# Binding a Hydrophobic Helix and Strand with a Nanobody: Lecture Notes

The target is a 3-hydroxyacyl-ACP dehydratase from Bacteroidota, an enzyme of the family that removes water from acyl chains during fatty acid synthesis. The binder is a nanobody. Residues are numbered sequentially along each chain shown, not by an antibody scheme.

Target sequence: MTLINDLFEIMENSGNESSLTATIKLHPGHIIYKGHFPGHPVTPGVIQVQIVQELLENQLKRKLNLIEMPDCKFLKVLNPAEVKQLTVSIEYAGKDDLLNVKAIGKNDSGIFFKLSAVYHK

Starting nanobody sequence: QVQLVESGGGLVQAGDSLRLSCAASGRTSSIYTMAWFRQAPGKEREFVAAITLLLGLPYYADSVRGRFTISKDNAKNTVNLRMNSLKSEDTAIYYCAAMLDGNIIQSTEPSDFDYWGQGTQVTVSS

Here is the predicted structure of the unmutated complex.
């Protein structure tokens, strides 16, 4: 369940009370890439969603429960052997027990994913 | 090489509750989503509820939202469907399904699911 410092590591991050931007490095030698696929690694979409949650949990220093994902798009194949670093930009706002989130993962070649999600704090 | 076994079906009266279980065995670590579908006589198989296991994210067809609850039952790779306020329209064969593709998020299409159980009959009499 924990991908931070296993599948990926944070190279740089910055943020405030409503936003977080992190530059991460994926580990192409991670065991998940042996099944997806030998010689042509592909990061599964559910893993990209989990990365967003873990970056948020790291920033907020608390566990979150994903309860809704109104929008989620995977626009480019995220190959960790070709993508040296990925920038994940997260905007979030709290109301009551809920955290509303929009996230984009991108690099210089384009956008790999976009999502909007609701977490319970 | 995943096997799915449903249980908990039966005959109940309208307004009753019923709990279905689906136990997965075999290469269960490959499963990203588990779901329930149902098929009534003369109708096509339709989506009921699913849970994306890694994310812990449940999702439902509009016709069952608020009445049915899907949950994962700990380390047994078992999902449960608690069905409250049952209606005669809920009468169907209920099928458990598993999806191995982690790039497909929140799918309701039967063709996206790789493994299927044999089904369990739920009959709701008025």
């Amino acid at each position: 369940m924990t991908l931070i410092n296993d599948l990926f590591e944070i190279m740089e991050n910055s943020g405030n009370e409503s936003s977080l931007t992190a530059t991460i490095k994926l580990h192409p030698g991670h065991i998940i890439y042996k099944g997806h696929f030998p010689g042509h690694p592909v990061t599964p979409g559910v893993i990209q969603v989990q990365i967003v949650q873990e970056l948020l949990e790291n920033q907020l220093k608390r566990k979150l429960n994903l309860i809704e994902m109104p929008d989620c798009k995977f626009l480019k194949v995220l190959n960790p052997a070709e993508v040296k670093q990925l920038t994940v930009s997260i905007e979030y706002a709290g109301k009551d027990d809920l955290l509303n989130v929009k996230a984009i993962g991108k690099n210089d070649s384009g956008i790999f994913f976009k999502l909007s999600a609701v977490y319970h704090k | 090489q995943v096997q799915l076994v449903e249980s908990g079906g039966g005959l109940v009266q309208a307004g009753d509750s019923l709990r279905l279980s689906c136990a997965a065995s075999g290469r269960t670590s490959s499963i990203y989503t588990m779901a329930w579908f149902r098929q009534a006589p003369g109708k096509e198989r339709e989506f009921v509820a699913a849970i994306t296991l890694l994310l812990g994210l449940p999702y439902y067809a509009d016709s069952v939202r608020g009445r049915f609850t899907i949950s994962k039952d700990n380390a047994k790779n078992t999902v449960n469907l608690r069905m409250n306020s049952l209606k005669s329209e809920d009468t169907a064969i209920y099928y458990c399904a598993a999806m191995l593709d982690g790039n497909i998020i929140q799918s309701t299409e039967p063709s996206d699911f790789d493994y299927w159980g044999q089904g369990t009959q739920v009959t709701v009499s008025s």

Every structure and every binding effect described here was computed, not measured.

The site on the target combined a helix (G45, V46, I47, V49, Q50), neighboring strands (L66, I67, E68, C72, F74) and loop residues such as M1, H36, P44 and M69. Much of it was greasy, with exposed backbone near G45 and V46. The starting nanobody used all three of its CDR loops. In CDR1, Y32 packed on target V46. In CDR2, L54 touched M1 and V46, L55 sat against V49, Q50 and L66, and L57 covered L66 to M69. In CDR3, the backbone of G102 hydrogen-bonded with the backbone of G45 and V46, the N103 side chain hydrogen-bonded to the backbone of G45, I105 packed on V46, M69 and F74, and Q106 lay on M69.

Each candidate below was built on the best design so far, called the parent.

## 1. L to T at position 55, N to L at position 103, Q to E at position 106

This candidate carried one CDR2 mutation and two CDR3 mutations, and together they were predicted to diminish binding greatly. The parent stayed the starting design. In it, L55 packed on target V49, Q50 and L66, N103 hydrogen-bonded to the G45 backbone, and Q106 packed on M69. The model found no dependable placement for the candidate, so its new contacts cannot be read. L at 103 cannot make a side-chain hydrogen bond, which may have contributed, but the three mutations cannot be separated here.

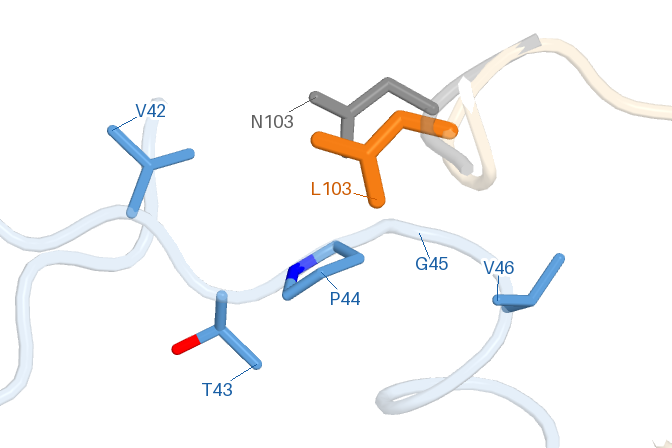
Close-up of N to L at position 103, laid onto the parent's pose, with the old side chain gray, the new one orange and target residues V42, T43, P44, G45 and V46 blue. In every panel, a dashed line is a polar contact in that particular model; the text goes by what most predictions agree on, which may be fewer bonds.

## 2. G to D at position 102

This CDR3 mutation was predicted to diminish binding greatly, and the parent was kept. G102 had no side chain and met the target through backbone hydrogen bonds with G45 and V46. With D there, the model again gave no trustworthy pose. A likely reason is that D brings a negative charge to a spot beside greasy V46.

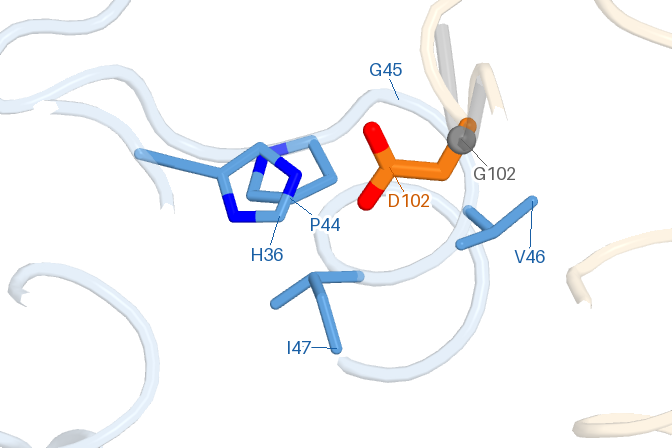
Close-up of G to D at position 102, laid onto the parent's pose, with target residues H36, P44, G45, V46 and I47.

## 3. T to N at position 52

Predicted affinity rose with this CDR2 mutation, so N52 was carried forward in a new parent. The contacts do not explain why. Both T52 and N52 only grazed target V46. Elsewhere, L54 gained packing on Q50 while L57 lost its contact with M69, a trade with no obvious winner.

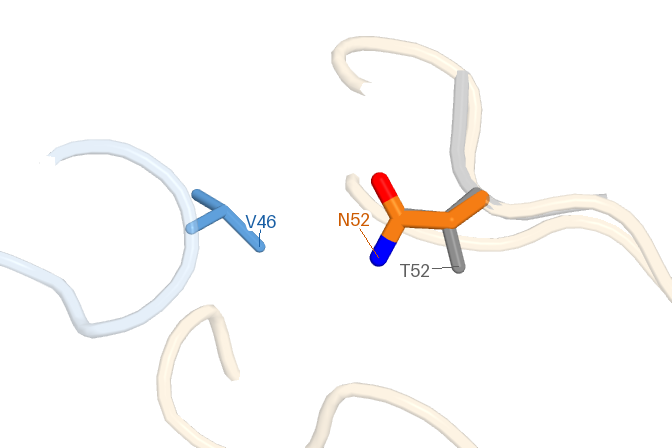
Close-up of T to N at position 52, with target residue V46.

## 4. L to I at position 55

Swapping L for its isomer in CDR2 was predicted to diminish binding, and the parent kept L55. Both side chains packed on the same four target residues: V46, V49, Q50 and L66. The candidate even gained contacts nearby, L54 with I47 and L57 with M69. The two side chains are equally greasy and differ only in shape, so shape may matter here, though the contact list does not show how.

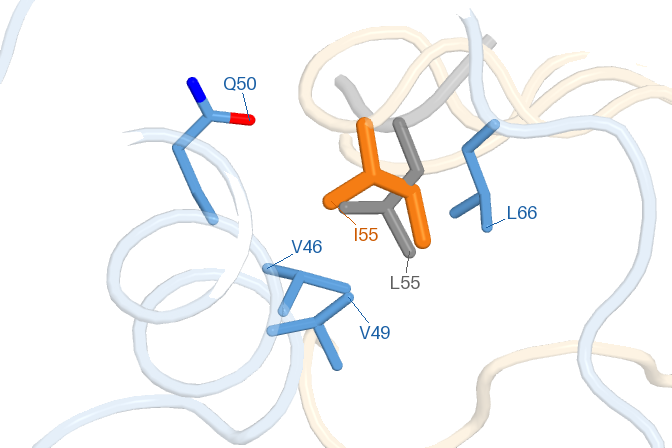
Close-up of L to I at position 55, with target residues V46, V49, Q50 and L66.

## 5. L to T at position 55

Tested alone, this CDR2 mutation was predicted to cause a large loss of binding, and the parent was unchanged. L55 had filled a greasy patch formed by target V46, V49 and L66, next to Q50. T is smaller and more polar, which probably suits that patch poorly, and no reliable pose emerged. The result also shows that L55T alone could account for much of the first candidate's predicted loss, leaving the roles of its N103L and Q106E open.

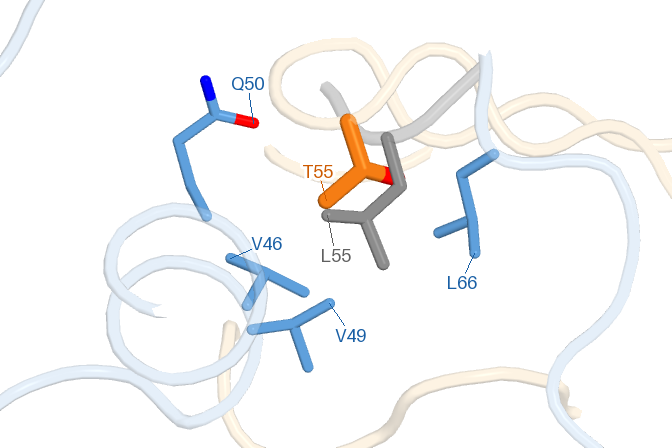
Close-up of L to T at position 55, with target residues V46, V49, Q50 and L66.

## 6. G to Y at position 102

Predicted affinity fell with this CDR3 mutation, and G102 stayed in the parent. The new Y packed on target H36 and P44, and I105 picked up V49. Against that, the backbone of residue 102 kept its hydrogen bond with V46 but lost the one with G45, and L54 lost Q50. The likely reason is size: a bulky ring may not fit here without disturbing the backbone pairing.

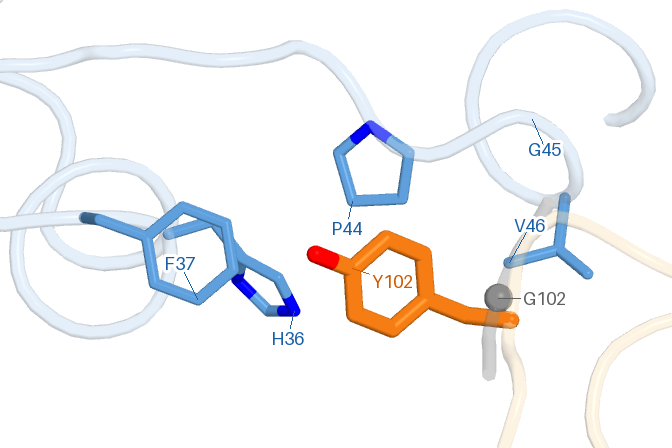
Close-up of G to Y at position 102, with target residues H36, F37, P44, G45 and V46.

## 7. L to S at position 57

This CDR2 mutation was predicted to diminish binding, so the parent held. L57 had packed on target L66, I67 and E68, whereas S57 made no lasting contact. Y32 gained a hydrogen bond to H36 and packing on H36 and P44, but L54 lost M1 and Q50, and L55 lost V49. S is small and polar, so it probably could not replace the greasy surface that L supplied.

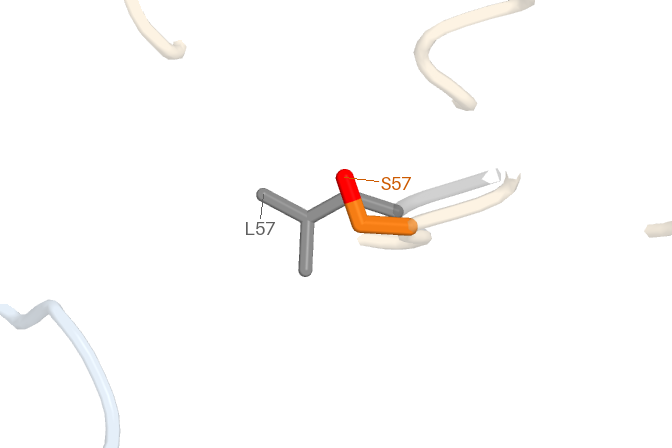
Close-up of L to S at position 57, with the old binder laid onto the new pose; no target residue is close enough to be drawn.

## 8. N to R at position 52

The predicted effect of this CDR2 mutation was a large drop in binding, and N52 was retained. N52 had only brushed against target V46, and the model reached no firm pose with R in its place. R is long and positively charged, a plausible mismatch for a position whose nearest neighbor is greasy.

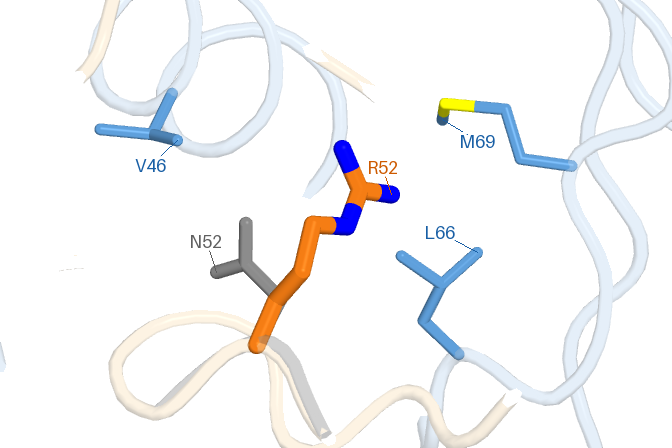
Close-up of N to R at position 52, laid onto the parent's pose, with target residues V46, L66 and M69.

## 9. L to F at position 54

This CDR2 mutation was predicted to boost binding, and F54 joined N52 in the new parent. L54 had packed on target M1, V46 and Q50; F54 kept M1 and V46 and exchanged Q50 for I47. In CDR3, I105 gained V49 and the Q106 side chain formed a hydrogen bond to the M69 backbone, while L55 lost Q50. The larger, aromatic side chain probably offers more greasy surface to this part of the helix.

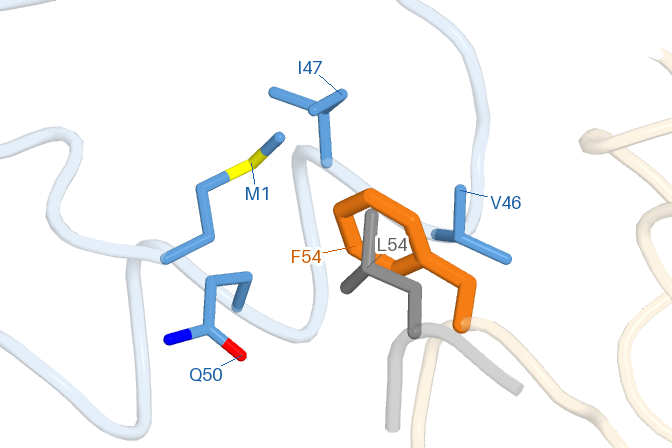
Close-up of L to F at position 54, with target residues M1, V46, I47 and Q50.

## 10. L to F at position 55

One position along in CDR2, the same exchange was predicted to diminish binding greatly, and the parent kept L55. F55 still packed on target V46, V49 and L66, just as L55 had, and the only listed loss was L57's contact with E68. The contacts therefore explain little, though the extra bulk of the ring may strain a snug spot.

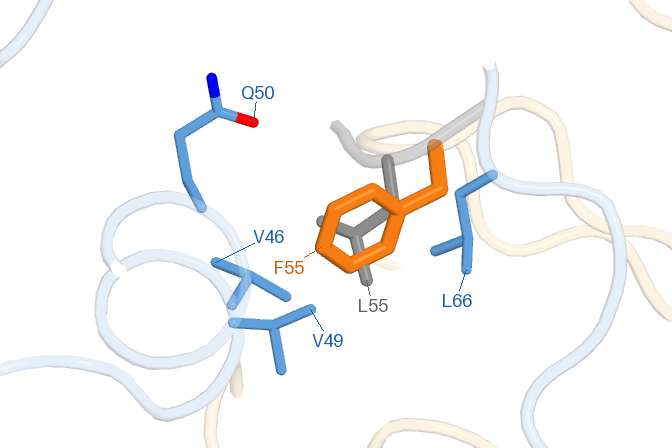
Close-up of L to F at position 55, with target residues V46, V49, Q50 and L66.

## 11. Y to W at position 32, L to V at position 55, G to A at position 102

With one mutation in each CDR, this candidate was predicted to bind far more weakly than the parent, which was kept. In the parent, Y32 packed on target V46, L55 on V46, V49 and L66, and the G102 backbone paired with G45 and V46. No dependable pose was found for the triple mutant. Which mutation was responsible cannot be told from this candidate.

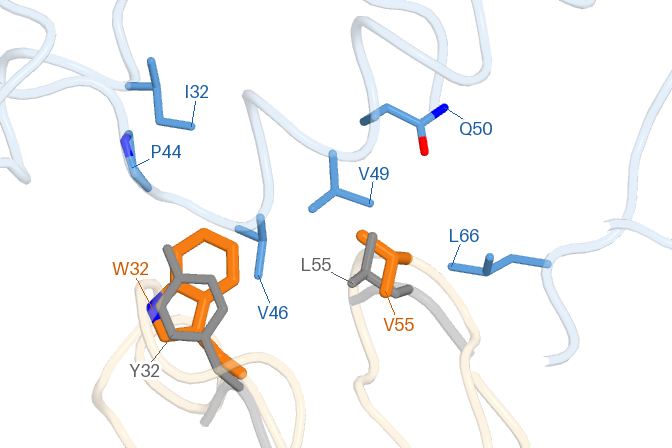
Close-up of L to V at position 55 and Y to W at position 32, with target residues I32, P44, V46, V49, Q50 and L66.

## 12. Q to I at position 106

Predicted affinity stayed about level after this CDR3 mutation, and the parent kept Q106. The Q side chain had hydrogen-bonded to the backbone of target M69; I106 packed on M69 instead. A polar contact was exchanged for a greasy one, and the two may roughly balance.

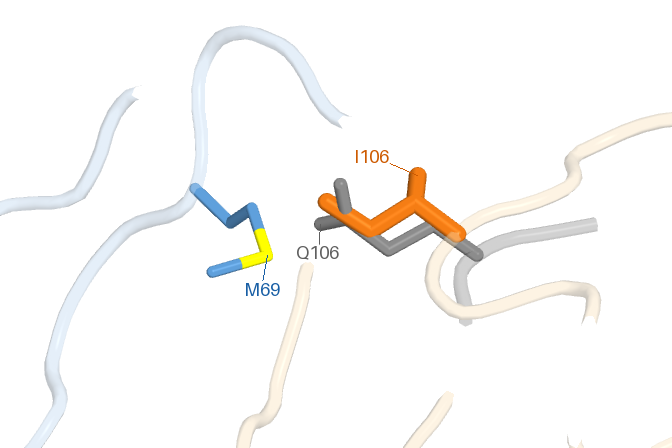
Close-up of Q to I at position 106, with target residue M69.

## 13. G to A at position 102

On its own, this CDR3 mutation was predicted to boost binding, and A102 entered the parent beside N52 and F54. The backbone hydrogen bonds with target G45 and V46 both remained, and F54 gained Q50. A adds only one small, uncharged methyl group, which this position apparently tolerates. The result also suggests that the earlier triple mutant's predicted loss came from Y32W, L55V or the combination, rather than from G102A by itself.

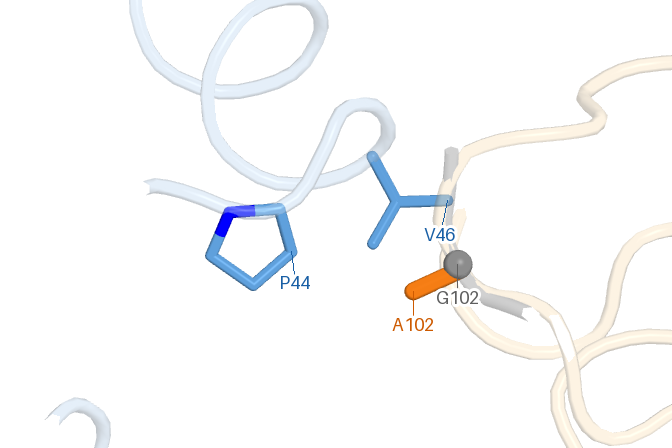
Close-up of G to A at position 102, with target residues P44 and V46.

## 14. M to S at position 99, N to D at position 103, Q to I at position 106

These three CDR3 mutations together were predicted to boost binding, and all three were carried forward. Residue 99 had no steady target contact before or after. D103 kept the side-chain hydrogen bond to the G45 backbone that N103 had made. I106 replaced Q106's hydrogen bond to the M69 backbone with packing on M69, and I105 also gained M69, while F54 lost Q50. Q106I alone had been roughly neutral in a slightly different parent, so the gain may depend on M99S, N103D or the combination.

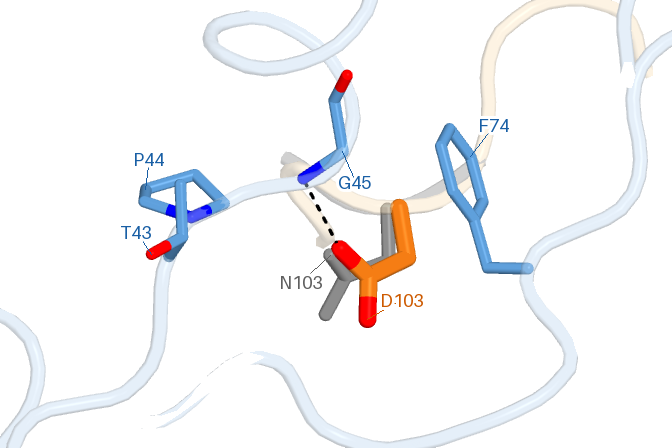
Close-up of N to D at position 103, with target residues T43, P44, G45 and F74.

## 15. L to Y at position 55

This CDR2 mutation was predicted to diminish binding greatly, and L55 remained in the parent. Y55 kept the packing on target V46, V49 and L66 and added side-chain hydrogen bonds to the backbone of V46 and Q50. Meanwhile, F54 lost I47 and L57 lost E68. As with F at this position, the ring's bulk may cost more than its new contacts return.

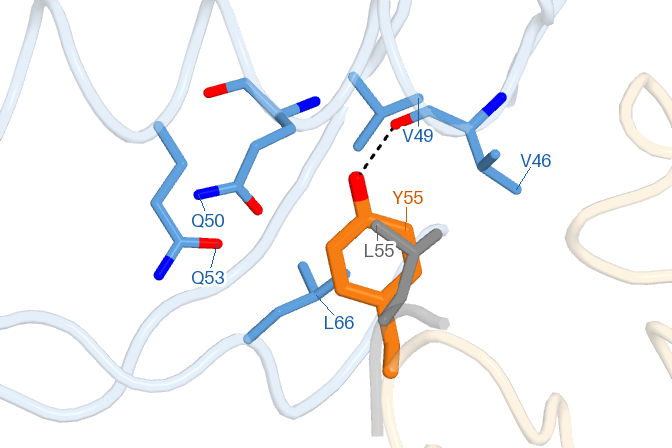
Close-up of L to Y at position 55, with target residues V46, V49, Q50, Q53 and L66.

## 16. G to K at position 56

Predicted affinity was essentially unchanged by this CDR2 mutation, and G56 stayed. Both G56 and K56 merely skimmed target L66. The added positive charge found no steady partner, which fits the flat result.

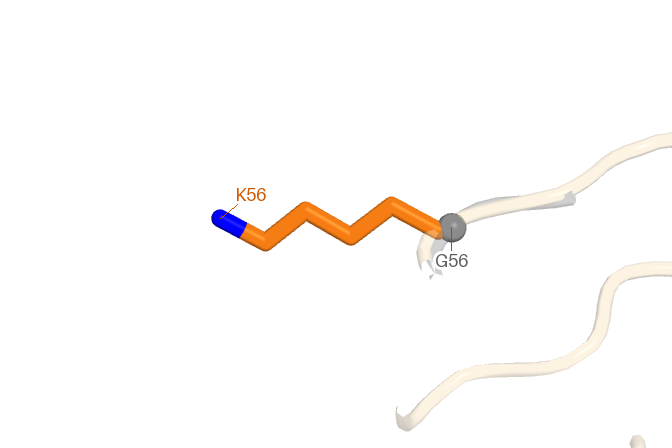
Close-up of G to K at position 56; no target residue is close enough to be drawn.

## The final design

The best design was the candidate from section 14. It differed from the start by T52N, L54F, M99S, G102A, N103D and Q106I, and its predicted affinity was far higher than the starting design's. The model was confident of its interface.

Final nanobody sequence: QVQLVESGGGLVQAGDSLRLSCAASGRTSSIYTMAWFRQAPGKEREFVAAINLFLGLPYYADSVRGRFTISKDNAKNTVNLRMNSLKSEDTAIYYCAASLDADIIISTEPSDFDYWGQGTQVTVSS

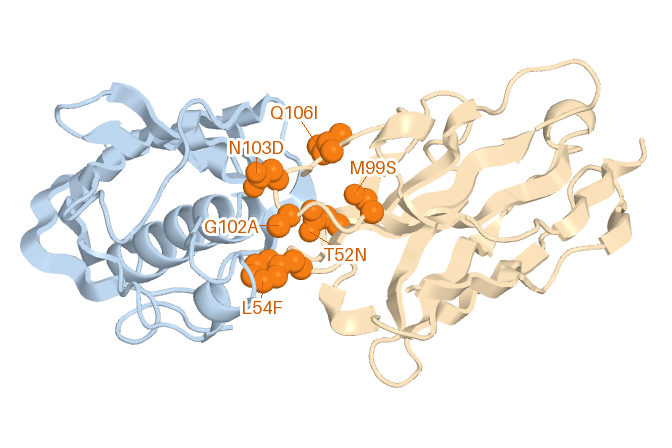
The whole final complex, with the target pale blue, the binder pale orange and the side chains that differ from the start shown as orange spheres.

## What this target wants from a binder

The predictions favor greasy CDR2 side chains against the target's helix and strand. Position 55 was the strictest: L beat I, T, F and Y in single tests, and V appeared only in a failed combination. Its neighbor, position 54, favored the larger F, which packed on M1, V46 and I47. Position 57 favored L over S, the only alternative tried.

In CDR3, the predictions favor a very small residue at 102, where the backbone pairs with G45 and V46: A did better than G, while Y and D did worse. At 103, a side chain able to hydrogen-bond to the G45 backbone looks useful, and D did so in the final design, but it was never tested alone. At 106, Q and I were nearly interchangeable when tested singly. I105 packed on V46, V49, M69, C72 and F74 in the final design and was never varied, nor was Y32 changed by itself, so keeping both is the cautious choice.

What the predictions advise against is bulk or polarity at 55, charge or a large ring at 102, and R at 52, where N was favored for reasons the contacts do not reveal. They also teach a broader caution: F and Y at 55 kept or even added contacts and still fared much worse, so a longer contact list is no guarantee of a better predicted binder.